Student: The target is the ATP-dependent Clp protease adapter protein ClpS, from Bacteroidales.

Its sequence: MSTHTRTIRSKHTQFKLKEPPMYNVIMHNDDVTTMDFVVYVLVRIFRKSEDDAETLMLKVHNEGSAIVGTYSQDIAQSKANYTMNLAKANNFPLQLTIEETR

The starting nanobody, numbered sequentially along the chain: ELQLVESGGGLVQAGGSLTVSCAASGFISSISVMGWSRQAPGKERELVAMIASNGVSLDADTVEGRFTISRDNAKNTLYLQMNSLKPEDTAMYYCVADRLREGGRRFTVEEYWGQGTQVTVSG

Structure prediction before any mutation:
């Protein structure tokens, strides 16, 4: 009496959820956007204290860019987009980009 | 003078929905950003959502996409539609308006707050 063994392999593997990749939001310096507007954005949108926002604003000004926050991709993109739309509404050319951490 | 009056708060069961509103009156022509902030007992105020005059909006991470902010410019009224409410959403909800002014090399912000409307989520 012979037995037939048939292996049916399902690719339906239960994975532990990986932490989603995080994204840095990078603010870029320009010659038009005022320092006070940058501080406002950092406080209101990126939730910095006034002191931390001023320090970060000076870093953007002096170093050309800085990471202003780290979030999941959708949140990083939403904050970057909102910030640039607000800047545009105030006639500022402020640019933000996102990049995956690591 | 700019006045912000919130309404629509109340008691709601967890998983329920509620809309709060904010009527703006007085000097409103230069309000650039409006939003909702909340304060739970023993917690600091948290900006929950904001909307610019052109309709672009942003909500906080903590609301996990459950809230929708909208603005009716004809009625000068701001709304927050809150869905899938959790006990953690229990707070006083404040209407906030930011007047953004550019003068020479200065950019100034005038911040206005309402008196708040209580939202309580039970269950």
């Amino acid at each position: 009496m012979s037995t037939h063994t048939r292996t049916i392999r399902s690719k339906h593997t239960q994975f532990k959820l990986k932490e989603p990749p995080m994204y840095n939001v990078i603010m870029h310096n320009d010659d038009v956007t005022t320092m006070d507007f940058v501080v406002y954005v950092l406080v209101r949108i990126f939730r910095k204290s006034e002191d931390d926002a001023e320090t970060l604003m000076l870093k953007v000004h002096n170093e050309g860019s800085a990471i202003v926050g780290t979030y999941s991709q959708d949140i990083a993109q939403s904050k970057a987009n909102y910030t640039m739309n607000l800047a545009k509404a105030n006639n500022f050319p402020l640019q933000l980009t996102i990049e995956e951490t690591r | 003078e700019l006045q912000l009056v919130e309404s629509g708060g109340g008691l709601v069961q967890a998983g329920g929905s509620l809309t709060v509103s904010c009527a703006a009156s007085g000097f409103i022509s230069s309000i650039s950003v409006m939003g909702w902030s909340r304060q739970a007992p023993g917690k600091e105020r948290e900006l929950v959502a904001m909307i610019a005059s052109n309709g672009v909006s942003l909500d906080a991470d903590t609301v996990e996409g459950r809230f929708t902010i909208s603005r009716d410019n004809a009625k000068n009224t701001l709304y927050l539609q809150m869905n899938s409410l959790k006990p953690e959403d229990t707070a006083m909800y404040y209407c906030v308006a930011d007047r953004l002014r550019e003068g020479g090399r200065r950019f100034t912000v005038e911040e206005y707050w309402g008196q708040g409307t209580q939202v309580t989520v039970s269950g």

Tutor: Every structure and effect we discuss is predicted, and none comes from a measurement.

Student: Do the binder substitutions V56S and D98V favour binding or disfavour it?

Tutor: They are predicted to disfavour it strongly. In the starting binder, Val56 in CDR2 rests against the target's Tyr82 and Asn85. Asp98 in CDR3 forms a hydrogen bond with target Tyr40 and a salt bridge with target Arg44. Valine can make neither polar link, and serine offers less nonpolar surface. The variant cannot be placed reliably on the target, so these reasons are inferences. We keep the starting design.

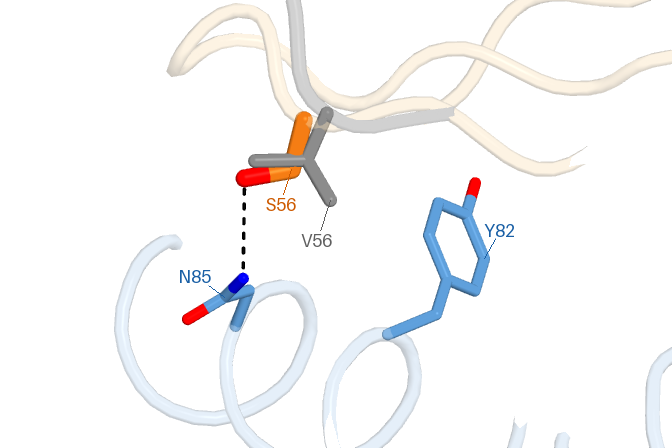
V56S is shown beside target Tyr82 and Asn85, with the old side chain gray, the new one orange and the target's residues blue. Each close-up shows one of several predicted models, with close polar atoms joined by dashes; the text follows the consensus of the predictions, so the two can differ.

Student: What happens to binding when the binder carries V33K, R105S and V109L?

Tutor: It is expected to deteriorate sharply. Binder Val33 in CDR1 normally touches target Leu86. In CDR3, Arg105 only grazes target Thr34, while Val109 lies against target Tyr40. A charged lysine beside a leucine could be costly, but no dependable complex emerges, and the three effects cannot be separated. The starting design stays.

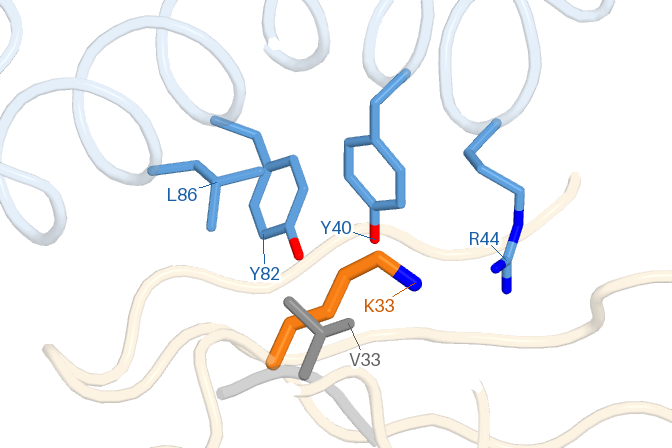
V33K is shown with target Tyr40, Arg44, Tyr82 and Leu86.

Student: Would E102F be a gain or a loss for binding?

Tutor: A predicted gain. Glu102 in the binder's CDR3 hardly reaches target Asn90 and Phe92, whereas phenylalanine settles against both. An uncharged ring plausibly suits this partly aromatic patch better than a carboxylate does. Binder Phe107 also adjusts, giving up target Phe92 and picking up Tyr40. This becomes the best design so far.

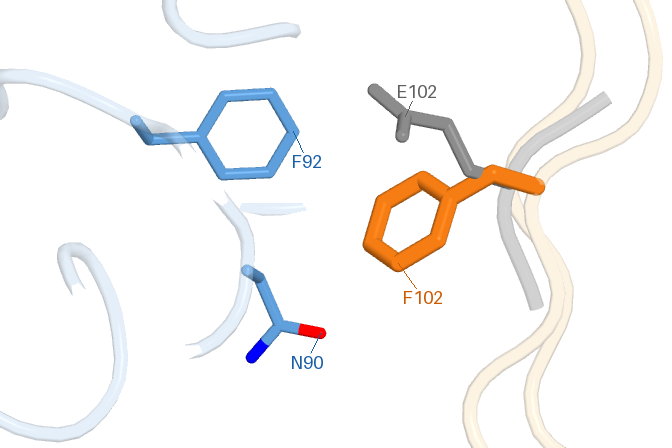
E102F is shown with target Asn90 and Phe92.

Student: Is a variant of that design with F102E, F107I and E111D worth pursuing?

Tutor: No, it is modelled to bind worse. Back as glutamate, binder residue 102 has no stable contact. Isoleucine at 107 meets target Phe92 instead of Asp36, Phe37 and Tyr40, while binder Asp111 preserves the salt bridge to target Arg44. Binder Leu100 picks up target Phe37. Undoing the previous step probably explains some of the loss, and none of these substitutions is kept.

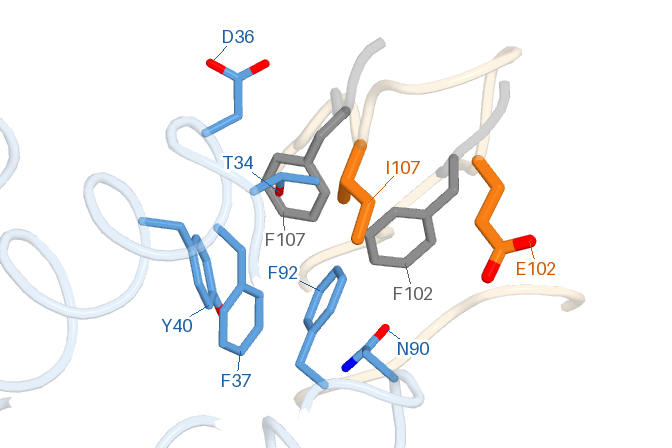
F107I and F102E are shown with target Asp36, Phe37, Tyr40, Asn90 and Phe92.

Student: Is binding enhanced by V56N?

Tutor: No, the prediction is that it is probably diminished. The binder's valine touches both Tyr82 and Asn85 on the target, and asparagine retains only Asn85. That suggests contact with the tyrosine ring is useful here, and that a short polar amide supplies it poorly. The E102F design remains the best so far.

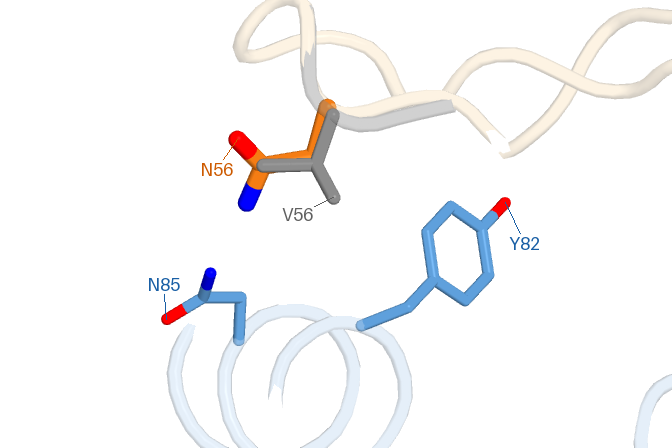
V56N is shown with target Tyr82 and Asn85, with the old binder laid onto the new pose.

Student: Does pairing D98E with V109F favour binding or disfavour it?

Tutor: It probably disfavours it, going by the prediction. Binder Glu98 keeps the hydrogen bond to target Tyr40 and the salt bridge to Arg44, and also leans on that arginine. Binder Phe109 touches Tyr40 as valine did. The contacts don't explain the decline, and the pair is set aside.

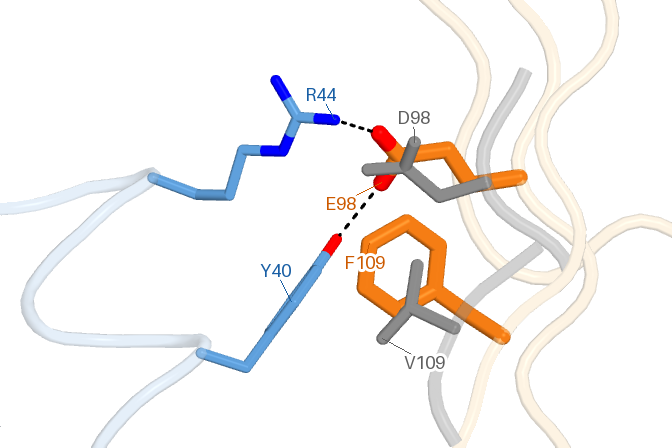
D98E and V109F are shown with target Tyr40 and Arg44.

Student: What happens with V33M, D98Y and L100F?

Tutor: Predicted binding deteriorates greatly, and no trustworthy bound arrangement appears. Beforehand, binder Val33 touches target Leu86, and binder Asp98 and Leu100 both meet target Tyr40. All three replacements are larger, and tyrosine removes the charge that pairs with target Arg44. Crowding or the missing salt bridge could be responsible. We carry none forward.

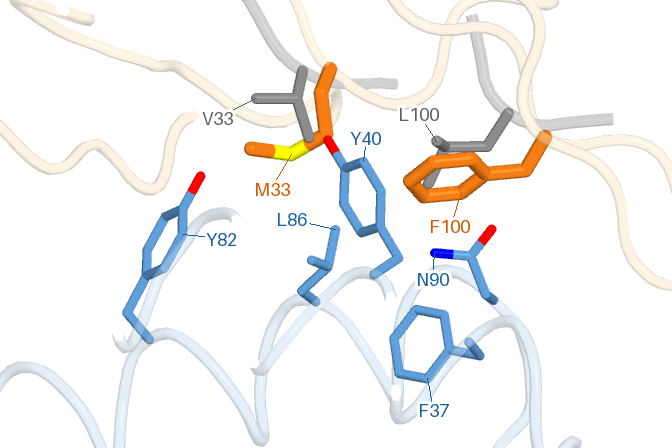
L100F and V33M are shown with target Phe37, Tyr40, Tyr82, Leu86 and Asn90.

Student: Would V56F, L100W and F102Y be a gain or a loss?

Tutor: Neither one, as computed binding stays about level. Binder Phe56 adds target Asn81 to the valine's contacts, and binder Trp100 reaches beyond target Tyr40 to Phe37, Leu86 and Asn90. At binder position 102, tyrosine trades close contact with Asn90 and Phe92 for a hydrogen bond to Asn90. Binder Asn54 gains one to target Asn85. More contact evidently need not mean a better design, and we stay with E102F alone.

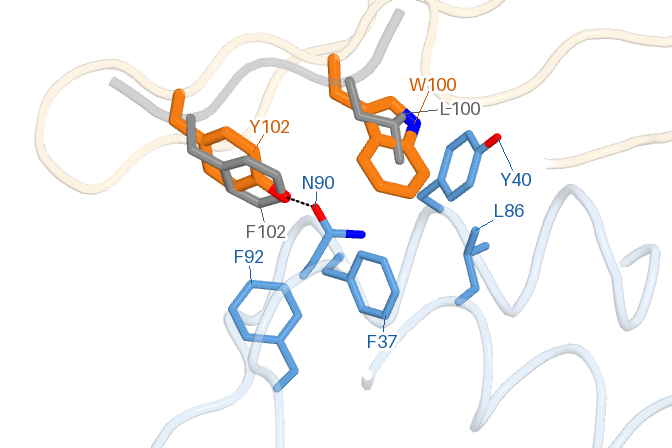
L100W and F102Y are shown with target Phe37, Tyr40, Leu86, Asn90 and Phe92.

Student: Is the variant with L58N, L100Y and F102Y worth pursuing?

Tutor: No, it is predicted to bind far worse, and its position on the target is uncertain. Leu58 in the binder's CDR2 normally nestles against target Ser78, Lys79 and Tyr82. Asparagine would be a poor match for the ring and the lysine's hydrocarbon stem. However, the new tyrosines alter positions facing target Tyr40, Asn90 and Phe92, so L58N cannot take the blame alone. All three are dropped.

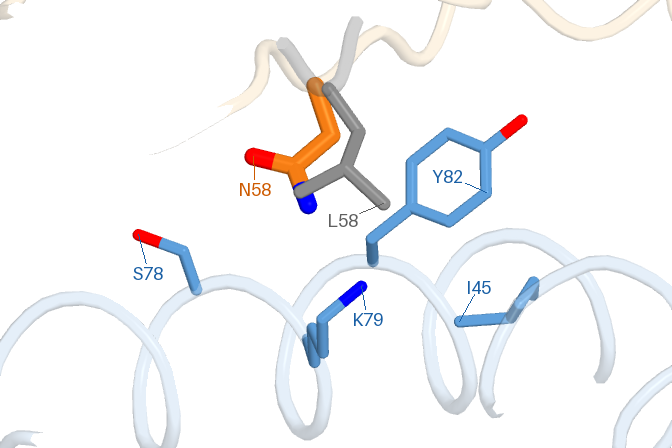
L58N is shown with target Ile45, Ser78, Lys79 and Tyr82.

Student: Is binding enhanced by S57I, L58Q and V109L?

Tutor: No, it is expected to be greatly diminished, again without a reliable complex. Binder Ser57 only brushes target Tyr82, and binder Val109 touches target Tyr40. As in the previous step, a polar amide replaces binder Leu58, which hints that this site needs a nonpolar side chain. Yet V109L also appeared in an earlier large loss and may contribute. The best design so far is unchanged.

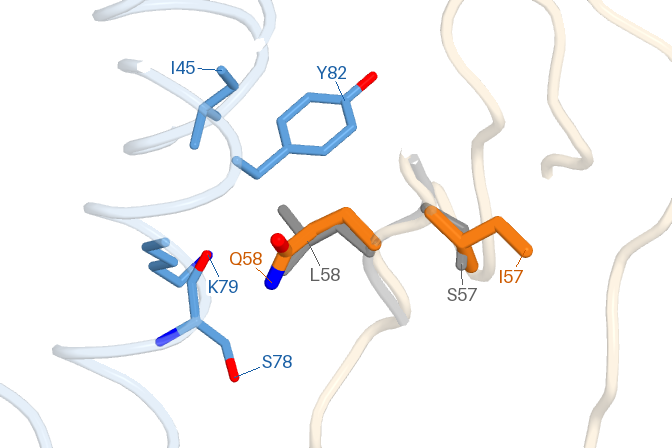
L58Q and S57I are shown with target Ile45, Ser78, Lys79 and Tyr82, with the variant laid onto the earlier design's pose.

Student: Do D98E and F102S favour binding or disfavour it?

Tutor: They strongly favour it in the prediction. Binder Ser102 stays against target Asn90 and Phe92 and adds hydrogen bonds to Asn90, including to its backbone. Binder Glu98 maintains the links to target Tyr40 and Arg44. The binder also shifts, so that its Asn54 hydrogen-bonds to target Asn85 and its Leu100 reaches target Leu86. Perhaps the small hydroxyl side chain allows a close approach while the longer acid keeps its partners, though neither substitution is tested alone. Both enter the best design so far.

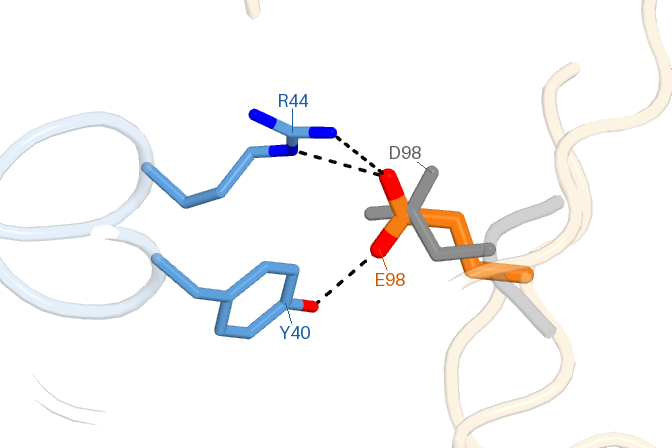
D98E is shown with target Tyr40 and Arg44.

Student: What happens when that design carries L100Y?

Tutor: Modelled binding deteriorates sharply. The tyrosine retains the leucine's contacts with target Tyr40 and Leu86, adds a hydrogen bond to Tyr40 and reaches Asn90. But binder Ser102 loses its bond to the Asn90 backbone, and binder Val33 loses Leu86. The ring seems to disturb its neighbours. Size alone may not be the reason, since tryptophan was tolerated in an earlier combination. Leucine stays.

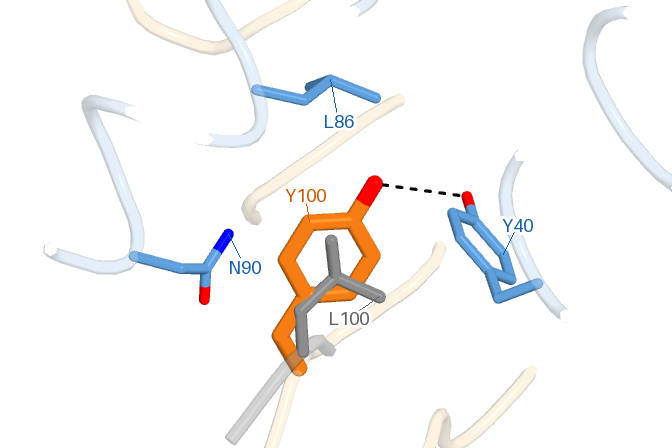
L100Y is shown with target Tyr40, Leu86 and Asn90.

Student: Would A52M, V56E and S57T be a gain or a loss?

Tutor: A computed gain. In the binder's CDR2, Ala52 scarcely reaches target Tyr82 and Asn85, while the long, flexible methionine lies against both and against Leu86. Binder Glu56 keeps contact with Tyr82 and hydrogen-bonds to Asn85, and binder Thr57 remains peripheral. The binder's Val33 and Asn54 lose their links to Leu86 and Asn85, respectively. Better filling of this surface may outweigh those losses, but the credit belongs to the group. All three join the best design so far.

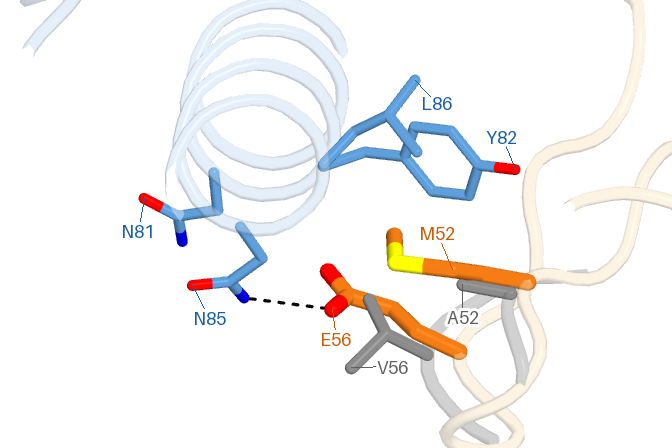
V56E and A52M are shown with target Asn81, Tyr82, Asn85 and Leu86.

Student: Is the variant with L100N and F107L worth pursuing?

Tutor: No, it is expected to bind far worse. Before the change, binder Leu100 touches target Tyr40 and Leu86, and binder Phe107 covers target Asp36, Phe37, Tyr40 and Phe92. Afterwards the binder sits differently, with its Asn100 hydrogen-bonded to target Asp74 and Gln77 and its Leu107 against target Gln77 and Ile98. The original nonpolar pair probably helps anchor CDR3, and we retain it.

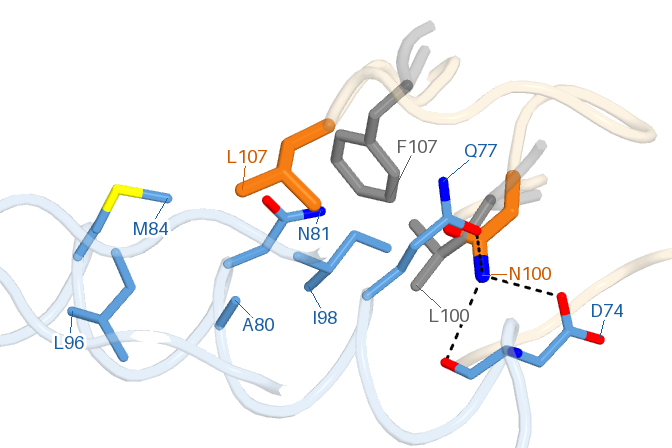
F107L and L100N are shown with target Asp74, Gln77 and Ile98, with the old binder laid onto the new pose.

Student: Is binding enhanced by M52D?

Tutor: No, predicted binding is diminished. Aspartate keeps target Tyr82 but loses Asn85 and Leu86, and binder Glu56 loses its hydrogen bond to Asn85. This single substitution supports the idea that a long nonpolar side chain suits the site better than a short charged one. Methionine stays.

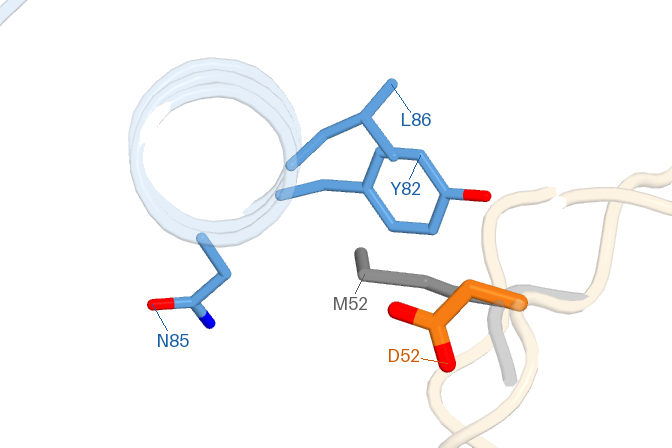
M52D is shown with target Tyr82, Asn85 and Leu86.

Student: Do L58V and F107L favour binding or disfavour it?

Tutor: They are computed to disfavour it heavily. Binder Leu58 spans target Ile45, Ser78, Lys79 and Tyr82, but valine reaches only the latter two. Binder Leu107 gains a backbone hydrogen bond to target Asp36 but gives up Phe92. Binder Ser102 also loses Phe92 and its bond to the target's Asn90 backbone, and binder Leu100 loses target Leu86. Both replacements are nonpolar, so reach and shape appear to matter too. Neither is kept.

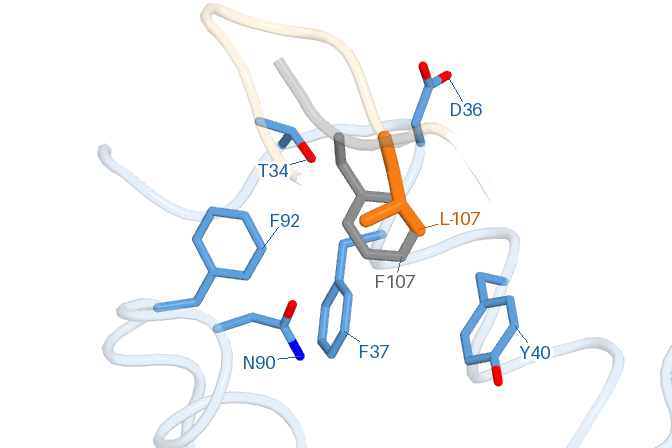
F107L is shown with target Asp36, Phe37, Tyr40, Asn90 and Phe92.

Student: Which design is best overall?

Tutor: The one carrying A52M, V56E, S57T, D98E and E102S relative to the start. It is predicted to bind far better than the starting nanobody, and its interface is modelled with confidence.

Its sequence: ELQLVESGGGLVQAGGSLTVSCAASGFISSISVMGWSRQAPGKERELVAMIMSNGETLDADTVEGRFTISRDNAKNTLYLQMNSLKPEDTAMYYCVAERLRSGGRRFTVEEYWGQGTQVTVSG

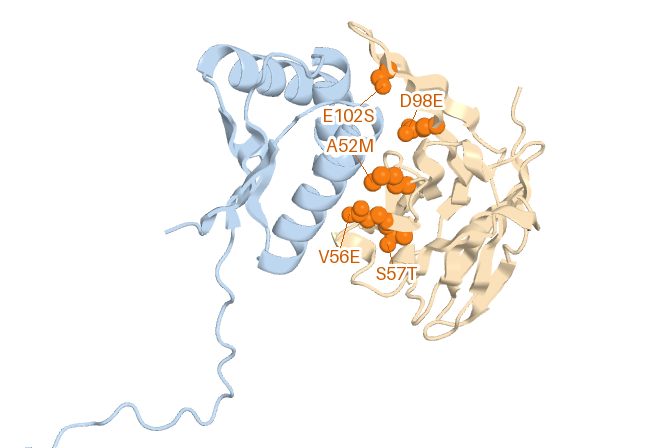
The final complex is shown with the target pale blue, the binder pale orange and the side chains that differ from the start as orange spheres.

Student: What does this target want from a binder?

Tutor: In the binder's CDR3, the predictions favour acids at 98 and 111 facing target Arg44, with Leu100, Phe107 and Val109 gathered around target Tyr40. They also favour a small hydrogen-bonding serine at 102 beside target Asn90, in combination with glutamate at 98.

In CDR2, they favour nonpolar reach from Met52 and Leu58 along the target helix bearing Tyr82, and a side chain at 56 that keeps touching that ring, as glutamate does while bonding to target Asn85.

They argue against aspartate at binder position 52 and tyrosine at 100. Less directly, since the substitutions came in groups, they argue against removing the acid at 98, shrinking Phe107, or making Leu58 shorter or polar. An added contact is best judged by what its neighbours lose.